Design review of a minibinder against a Bacillales phospholipase D-like domain-containing protein

The surface covered by the binder comprised two helical stretches of the target, a neighbouring loop and a long loop segment near the C-terminus. The target was a phospholipase D-like domain-containing protein from Bacillales, and the binder was a two-helix minibinder of 64 residues. All structures and binding effects described here were predicted by computation, and none was measured in a laboratory.

Target sequence: MFEMGFKMATYFSPDDDTQSVFLNFIRGTNKHLRIAVYSLHLPSLIDELIELHKRGVDVALVIDHTQAHGKAEHPDVLQLISAGIPLVEGTSQKHRIMHHKFAVRDKTTVLSGSWNFSESASLENNYFDIVESSERAALFLSKWKEMWDWIRTNEPEYQEMAVARAPVNLRTTSS

Starting binder sequence: RPMTKEEREEYFRELDKLFERLRKVVEEDEKNPMSDEEFEREVQKFVRGFERLARRFNKIAEEQ

Backbone model:
């Protein structure tokens, strides 16, 4: 769809240092970050997301329900929830896995590919693109919002678990 | 009322202590797998500690 003068870069693991590129992409967030990912198990990412959140960056995630409850991922998910970062765990409308792997930064830039947000992703044959395009970002944000709304409406028990316990004023600070 | 910067920093310092303990459980499980029931009990210790911490900071916000 989008080849009209936008900037794009593609990285391949394990050849490129994809973990460093990925973390630099996240660190570069100024205002707004949306993530949809199947497997989330990267402690350095968790640290970065919490730091962004502490600074008032609008961070929110859609993740896969079954992966979120696995031994590998569950402690990371608990850290995000306890820090007050909005997060939903869910499935698809056809009750299958949520298998996306993307991040939309500042409503202008999309990272997407086969690269789960995990320590193993950089050791596997994976790729991701980073594309500067507000039009592409809007497309991905629309899909993200669709998933967010559907999961909250149709799988609310996961939302209560994900949201209910952090202090209310922690989730609303940052001026 | 919103937390002050100092209150947010204290909250995260205390939360980090809870998470450090949980991370050690995860590391030990990777070396010597525990049963699902044992692992869940350790996760619930974190959850209860977090609940106490969250209640403390919600109460502070209400007292101002």
């Amino acid at each position: 769809m989008f080849e009209m003068g936008f900037k794009m870069a593609t990285y391949f693991s394990p050849d490129d240092d994809t973990q460093s590129v990925f973390l630099n992409f996240i660190r570069g967030t100024n205002k707004h970050l949306r993530i949809a990912v199947y497997s989330l198990h990267l402690p350095s990412l968790i640290d970065e997301l919490i730091e962004l959140h502490k600074r008032g960056v609008d961070v929110a995630l859609v993740i896969d329900h079954t992966q979120a409850h696995g031994k590998a991922e569950h402690p990371d998910v608990l850290q995000l929830i306890s820090a007050g970062i909005p997060l939903v765990e869910g499935t698809s409308q056809k009750h299958r896995i949520m298998h996306h792997k993307f991040a939309v930064r500042d409503k202008t830039t999309v990272l997407s590919g086969s690269w789960n947000f995990s320590e193993s992703a950089s050791l596997e044959n994976n790729y991701f693109d980073i594309v500067e395009s507000s039009e592409r970002a809007a497309l991905f944000l629309s899909k993200w919002k669709e998933m967010w709304d559907w999961i909250r409406t149709n799988e609310p028990e996961y939302q209560e678990m994900a949201v209910a316990r952090a202090p209310v004023n922690l989730r609303t600070t940052s001026s | 009322r919103p937390m002050t910067k100092e209150e947010r920093e204290e909250y995260f310092r205390e939360l980090d202590k809870l998470f450090e303990r949980l991370r050690k459980v995860v590391e030990e499980d990777e070396k010597n797998p525990m049963s699902d029931e044992e692992f869940e009990r350790e996760v619930q210790k974190f959850v209860r500690g977090f609940e106490r911490l969250a209640r403390r900071f919600n109460k502070i916000a209400e007292e101002q």

In the starting model, the binder's first helix ran from Y11 and F12, near target K54, S82 and A83, to V26 and D29, near target P75 and K71. The second helix set F46 against target L78 and F50 against target S82, R165 and A166. Each candidate carried one or two substitutions in the binder and was compared with the template, meaning the best design up to that point.

Predicted affinity after F50S stood below that of the template. The phenylalanine had reached from the second helix to both helical S82 and loop residues R165 and A166 of the target. With serine, the binder could not be placed reliably, which suggested that a small polar side chain was unable to span these two parts of the surface. The substitution was dropped.

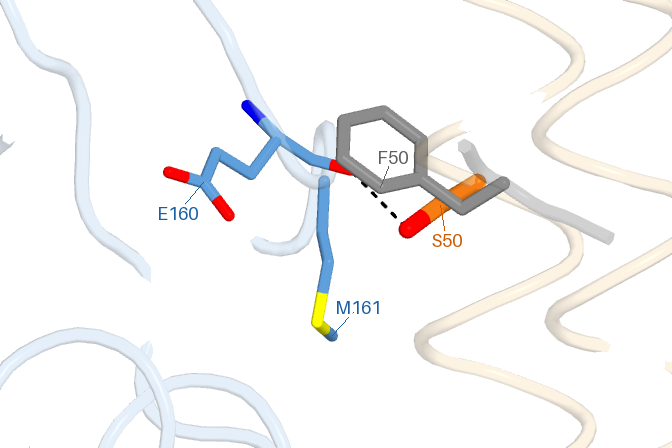
F50S is shown near target E160 and M161, with the old binder laid onto the new pose, the old side chain in gray, the new one in orange and target residues in blue. These views use one predicted model apiece and draw its polar contacts as dashes; the text counts only contacts that most of the models share.

The F12E+N58L variant lost a great deal of predicted affinity and was set aside. F12, on the first helix, had rested against target K54, A83 and L170, while N58, on the second, had met target P167. The new complex was too uncertain to interpret. A carboxylate would be a poor match for the largely hydrocarbon surface around the ring, although the effect of N58L could not be separated out.

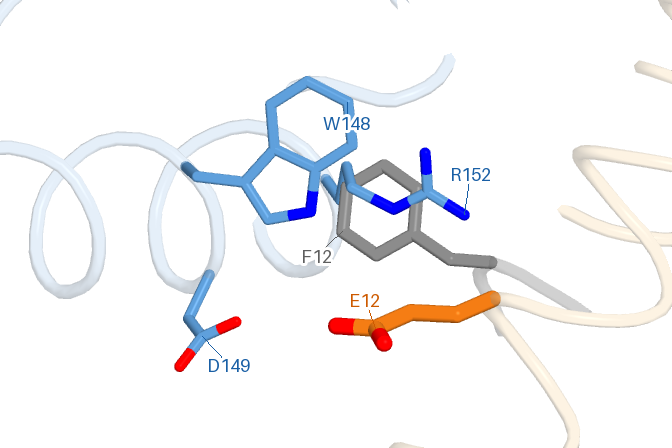
F12E is shown with target W148, D149 and R152, the old binder overlaid on the new pose.

M3Q+L15M, compared with the template, produced much looser predicted binding. M3, in the binder's opening loop, had lain along target P167, N169 and L170, and L15, on the first helix, had touched target S82. The pair made one side chain more polar and the other longer and more flexible. No dependable arrangement emerged to show which mattered, and neither was kept.

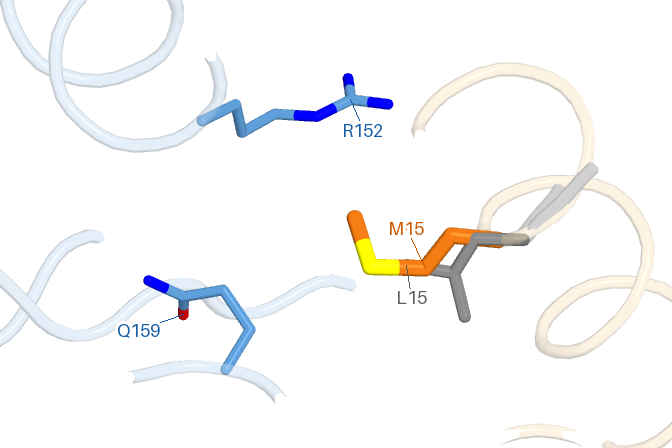
L15M is shown with target R152 and Q159, the old binder overlaid on the new pose.

Computed affinity after V43S stood about level with that of the template. This second-helix valine had only grazed target H74 and L78, and serine made no lasting contact. The position apparently contributed little, so a small polar residue was tolerated there. The template stayed as it was.

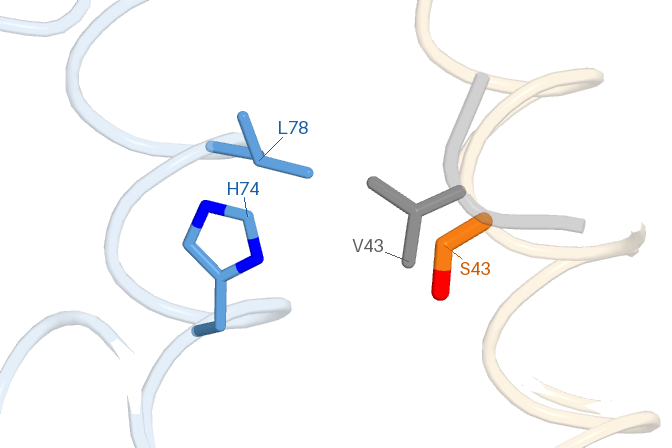
V43S is shown beside target H74 and L78.

The R8L variant roughly kept its predicted affinity. R8, early in the first helix, had donated a hydrogen bond to the backbone of target K54 and leaned on target L170. Leucine retained only the L170 contact, and the salt bridge from binder R23 to target D47 also disappeared. These polar interactions may have been worth little on balance, as often happens where water competes for them. With no advantage, R8L was not adopted.

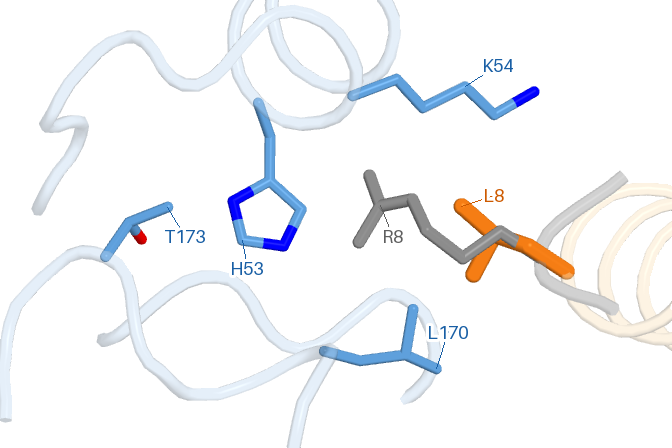
R8L is shown with target H53, K54, L170 and T173.

L22M+A54G produced looser modelled binding than the template and was dropped. Both original residues had met target prolines, L22 reaching P75 from the first helix and A54 reaching P167 from the second. The candidate's placement was uncertain. Glycine removes a methyl group and tends to destabilize helices, while methionine is more flexible than leucine, so either could have been responsible.

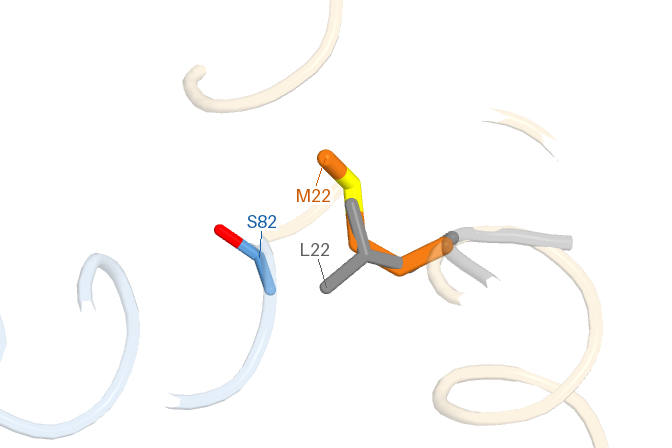
L22M is shown near target S82, the old binder overlaid on the new pose.

Expected affinity after F12M+D36W fell below that of the template. The pair replaced the ring that had met target K54, A83 and L170 with a flexible chain, and put a bulky tryptophan on the second helix where aspartate had just brushed target K71. The model offered no trustworthy contacts from which to apportion the loss, and the starting design remained the template.

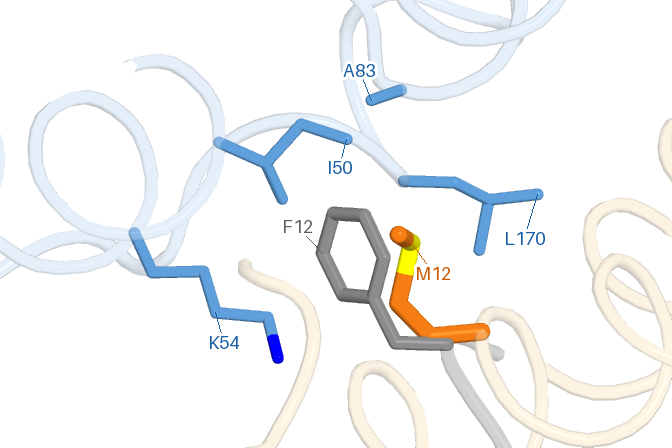
F12M is shown among target I50, K54, A83 and L170.

The M3L+E20K variant gained a large amount of predicted affinity. Methionine had lain against target P167, N169 and L170, whereas leucine only skimmed the latter two. Position 20, on the first helix, had no persistent target contact as either glutamate or lysine. Elsewhere, binder F46 picked up target S82. These small shifts did not account for so large a gain. The charge reversal might have altered the binder's own electrostatics, or leucine might have settled its opening loop, but neither was tested alone. Both were carried forward in the new template.

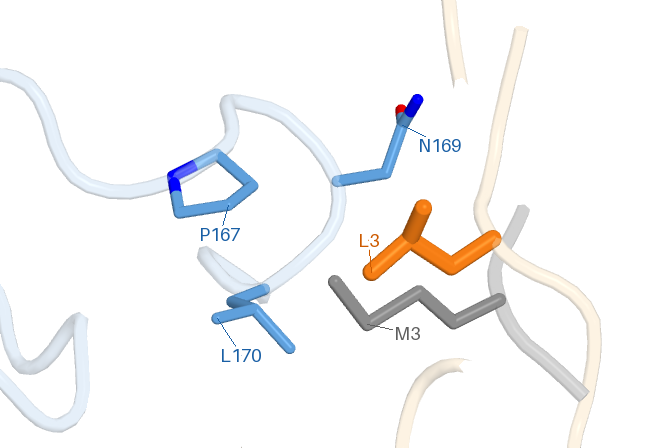
M3L is shown alongside target P167, N169 and L170.

F46I, compared with this new template, produced much looser predicted binding. The ring had extended from the second helix to target L78 and S82, and the shorter, branched isoleucine held on to neither. Binder F39 also lost target P75 and binder F50 lost target V163, although binder F57 gained target P167. The reach of phenylalanine seemed to help seat the whole helix, and F46 was retained.

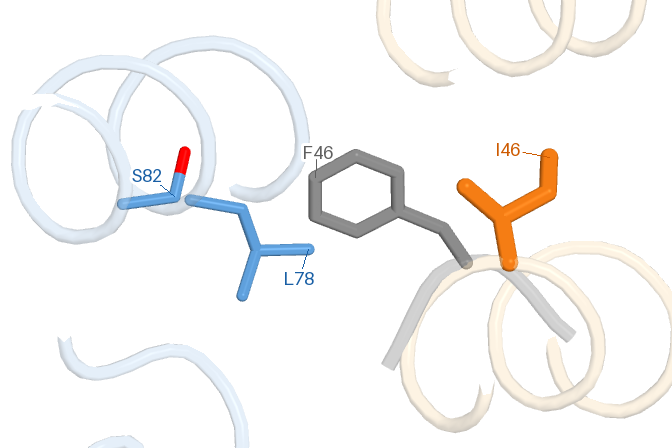
F46I is shown with target L78 and S82.

Modelled affinity after L22Y stood far below that of the template. Leucine had fitted against target P75 and Q79, and with tyrosine the binder found no convincing position. A long, rigid ring ending in a hydroxyl was probably too much for the space against this target helix. L22 stayed.

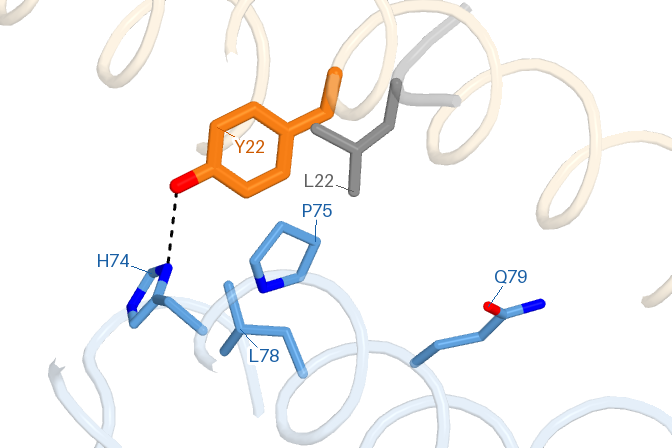
L22Y is shown with target H74, P75, L78 and Q79.

The L15F variant lost predicted affinity. Phenylalanine preserved leucine's contacts with target S82 and A83 and added target I50. Binder D16 also formed a salt bridge with target K54, and binder R23 reached target P43. However, R23 gave up its hydrogen bond to target Q79, and binder F50 parted from target V163. The larger side chain may have nudged its neighbours into a poorer fit despite the added contacts. It was not kept.

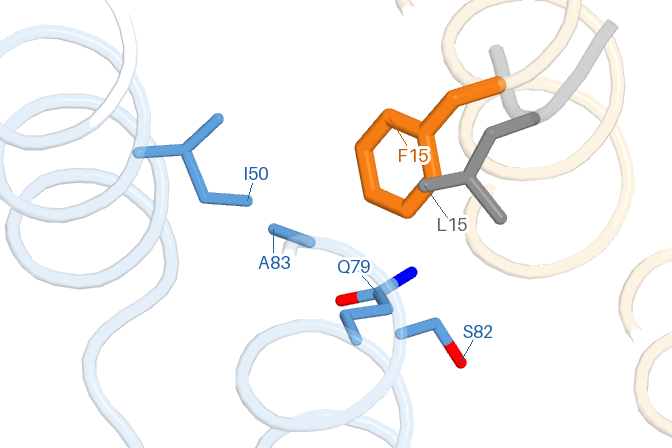
L15F is shown with target I50, Q79, S82 and A83.

L15K+F50S produced much looser computed binding than the template and was discarded. L15 had covered target S82 and A83, and F50 had covered target S82, V163 and A166, so the pair withdrew hydrophobic cover from S82 on both binder helices. No reliable complex was obtained. F50S had already been unfavorable alone, but on an earlier template, which left the lysine's share uncertain.

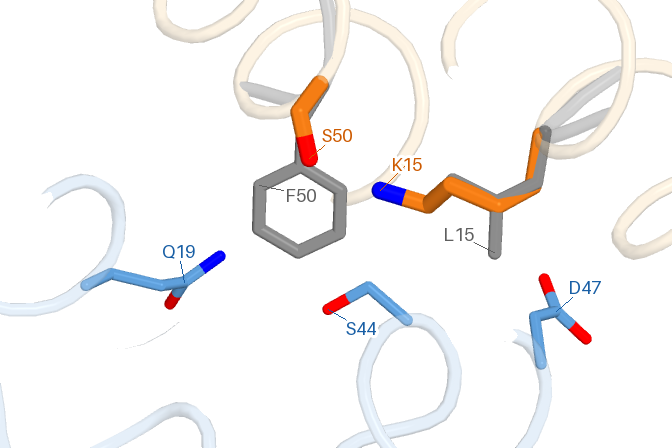
L15K+F50S is shown with target Q19, S44 and D47, the old binder overlaid on the new pose.

Predicted affinity after R23P stood far below that of the template. Arginine had formed a salt bridge with target D47 and a hydrogen bond with target Q79, and proline made no stable contact in their place. Binder R8 lost its hydrogen bond to the target K54 backbone, binder F19 moved from target I50 to L78 and S82, and binder F46 lost target S82, while binder M34 gained a backbone hydrogen bond to target K71. Proline lacks the amide hydrogen that a helix needs, so distortion of the first helix plausibly added to the local loss. R23 was retained.

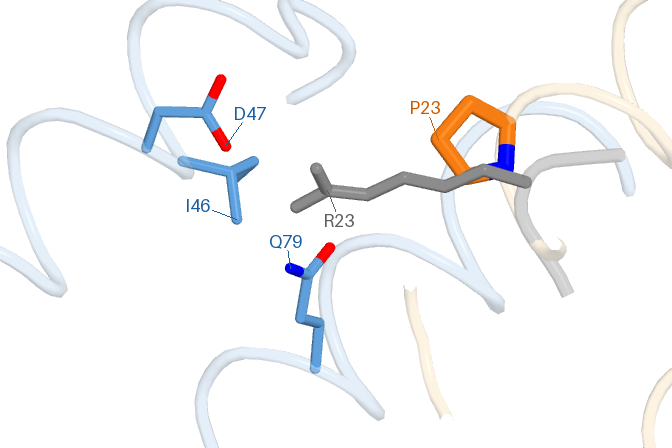
R23P is shown with target I46, D47 and Q79.

The L15R variant suffered a large loss of expected affinity and was dropped. A long, charged side chain replaced the leucine that had sat on target S82 and A83, and the binding arrangement became uncertain. Together with L15F, this pointed to a confined site suited to a medium-sized hydrophobic residue. The paired candidates containing methionine or lysine here were consistent with a preference for leucine.

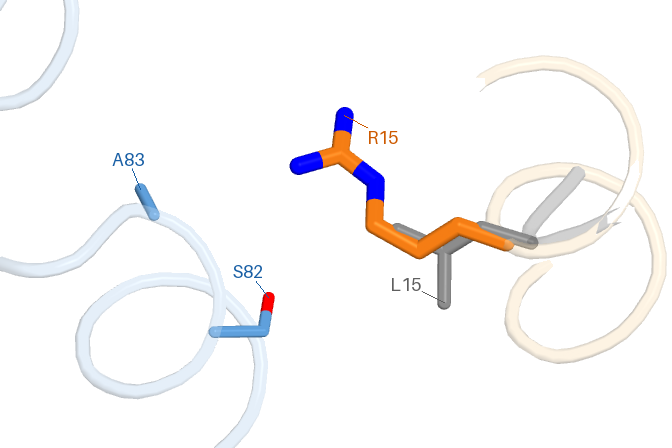
L15R is shown near target S82 and A83, the old binder overlaid on the new pose.

F19I, compared with the template, produced much tighter predicted binding. In the middle of the first helix, phenylalanine had touched target I50 and Q79, whereas isoleucine touched only Q79. The contacts alone therefore did not explain the gain. One possibility was that the smaller side chain let the helix settle more comfortably against the target. F19I joined M3L and E20K in the template.

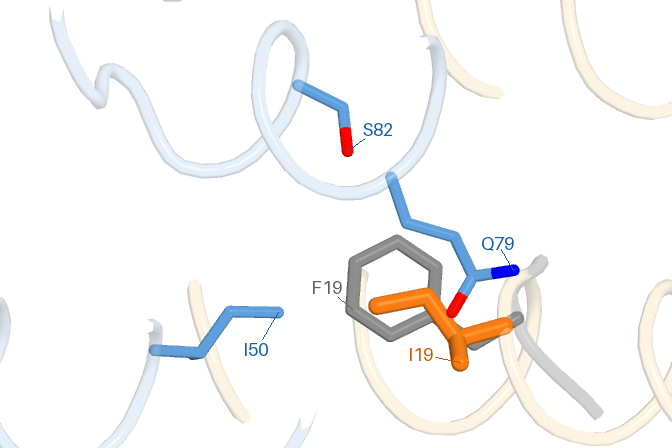
F19I is shown with target I50, Q79 and S82.

Computed affinity after L3Y+Y11V lay far below that of the updated template, and neither substitution was kept. L3 had touched target N169. Y11 had tied two parts of the target together, hydrogen bonding to the S82 backbone while lying against P167 and L170. Valine has neither the hydroxyl nor the reach for that role, but the new complex was poorly defined and the added bulk at binder position 3 could also have contributed.

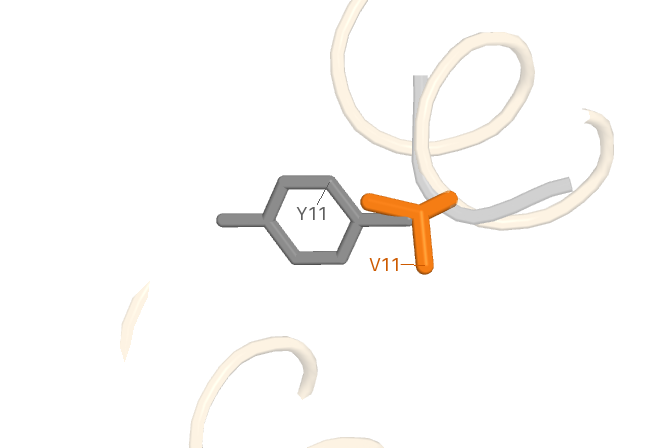
Y11V is shown with the old binder overlaid on the new pose and no target residue near enough to be drawn.

The F12V+E51K variant lost predicted affinity by a wide margin. F12 had contacted target K54 and A83, and E51, on the second helix, had contacted target A164. The candidate could not be positioned with confidence. Valine may have been too short, and lysine may have been repelled by target R165, which had paired with E51 in the starting model. The two effects were not separable, and the template was unchanged.

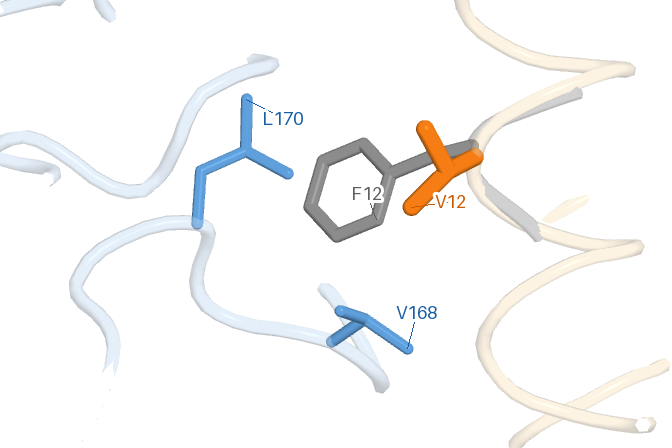
F12V is shown with target V168 and L170, the old binder overlaid on the new pose.

F12L produced much looser modelled binding than the template. Leucine still met target K54 but exchanged target A83 for L170. A new backbone hydrogen bond from binder L3 to target N169, and new contacts from binder V47 and F50 to target M161, did not compensate. This single substitution suggested that hydrophobicity alone was insufficient at position 12 and that the site favored a broad, flat ring. That reading also fitted the pairs containing glutamate, methionine or valine there. F12 stayed.

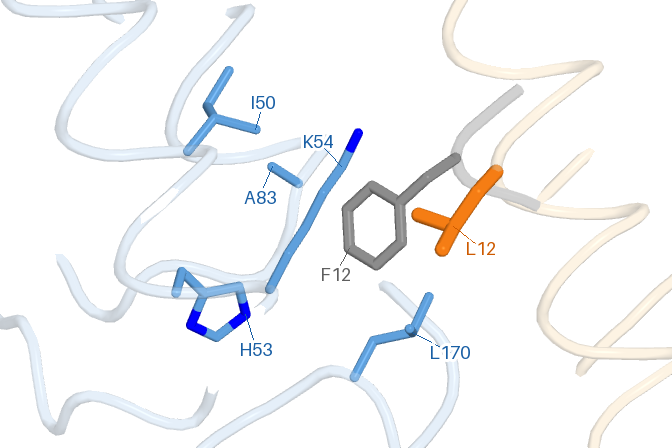
F12L is shown among target I50, H53, K54, A83 and L170.

Predicted affinity after F12Y+F50H stood about level with that of the template. Tyrosine kept target K54 and A83, added L170, and hydrogen bonded to target H53 and the A83 backbone. Histidine kept target S82 and R165 and bonded to the S82 backbone, but lost target A164 and A166. Both positions apparently accepted polar rings, though a gain at one could have masked a loss at the other. The new hydrogen bonds may only have repaid the cost of shedding water, and the pair was not adopted.

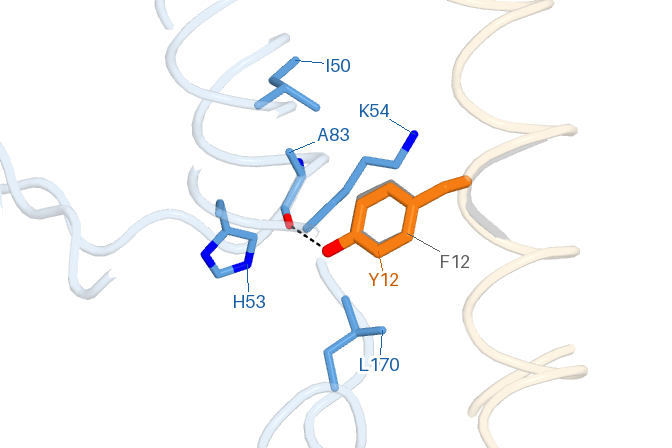
F12Y is shown among target I50, H53, K54, A83 and L170.

The best design overall was M3L+F19I+E20K, which was predicted to bind far more tightly than the starting design and had a confidently modelled interface.

Final binder sequence: RPLTKEEREEYFRELDKLIKRLRKVVEEDEKNPMSDEEFEREVQKFVRGFERLARRFNKIAEEQ

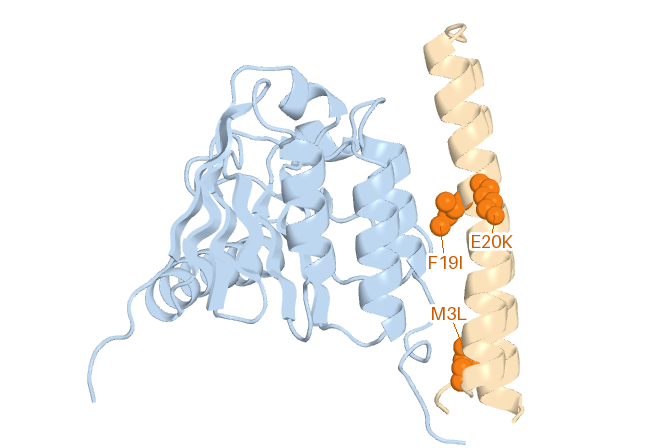
The whole final complex is shown with the target in pale blue, the binder in pale orange and the side chains that differ from the start as orange spheres.

Taken together, the predictions favored a binder that surrounded the target helix from P75 to A83 with closely fitted hydrophobic side chains. Single substitutions supported aromatic rings at binder position 12, against target K54 and A83, at position 46, against target L78 and S82, and at position 50, between target S82 and the C-terminal loop. Along the middle of the first helix, medium-sized aliphatic residues did better than rings, with leucine preferred at 15 and 22 and isoleucine at 19. The favored design also kept binder Y11 bonded to the target S82 backbone and binder R23 facing target D47 and Q79, although the worth of those bonds was not isolated. Binder L3 and K20 were supported only as a pair, while positions 8 and 43 tolerated the substitutions tried. The predictions argued against trading the rings at 12, 46 and 50 for smaller non-aromatic residues, putting charge or bulk at 15, placing a large ring at 22, or interrupting the first helix with proline.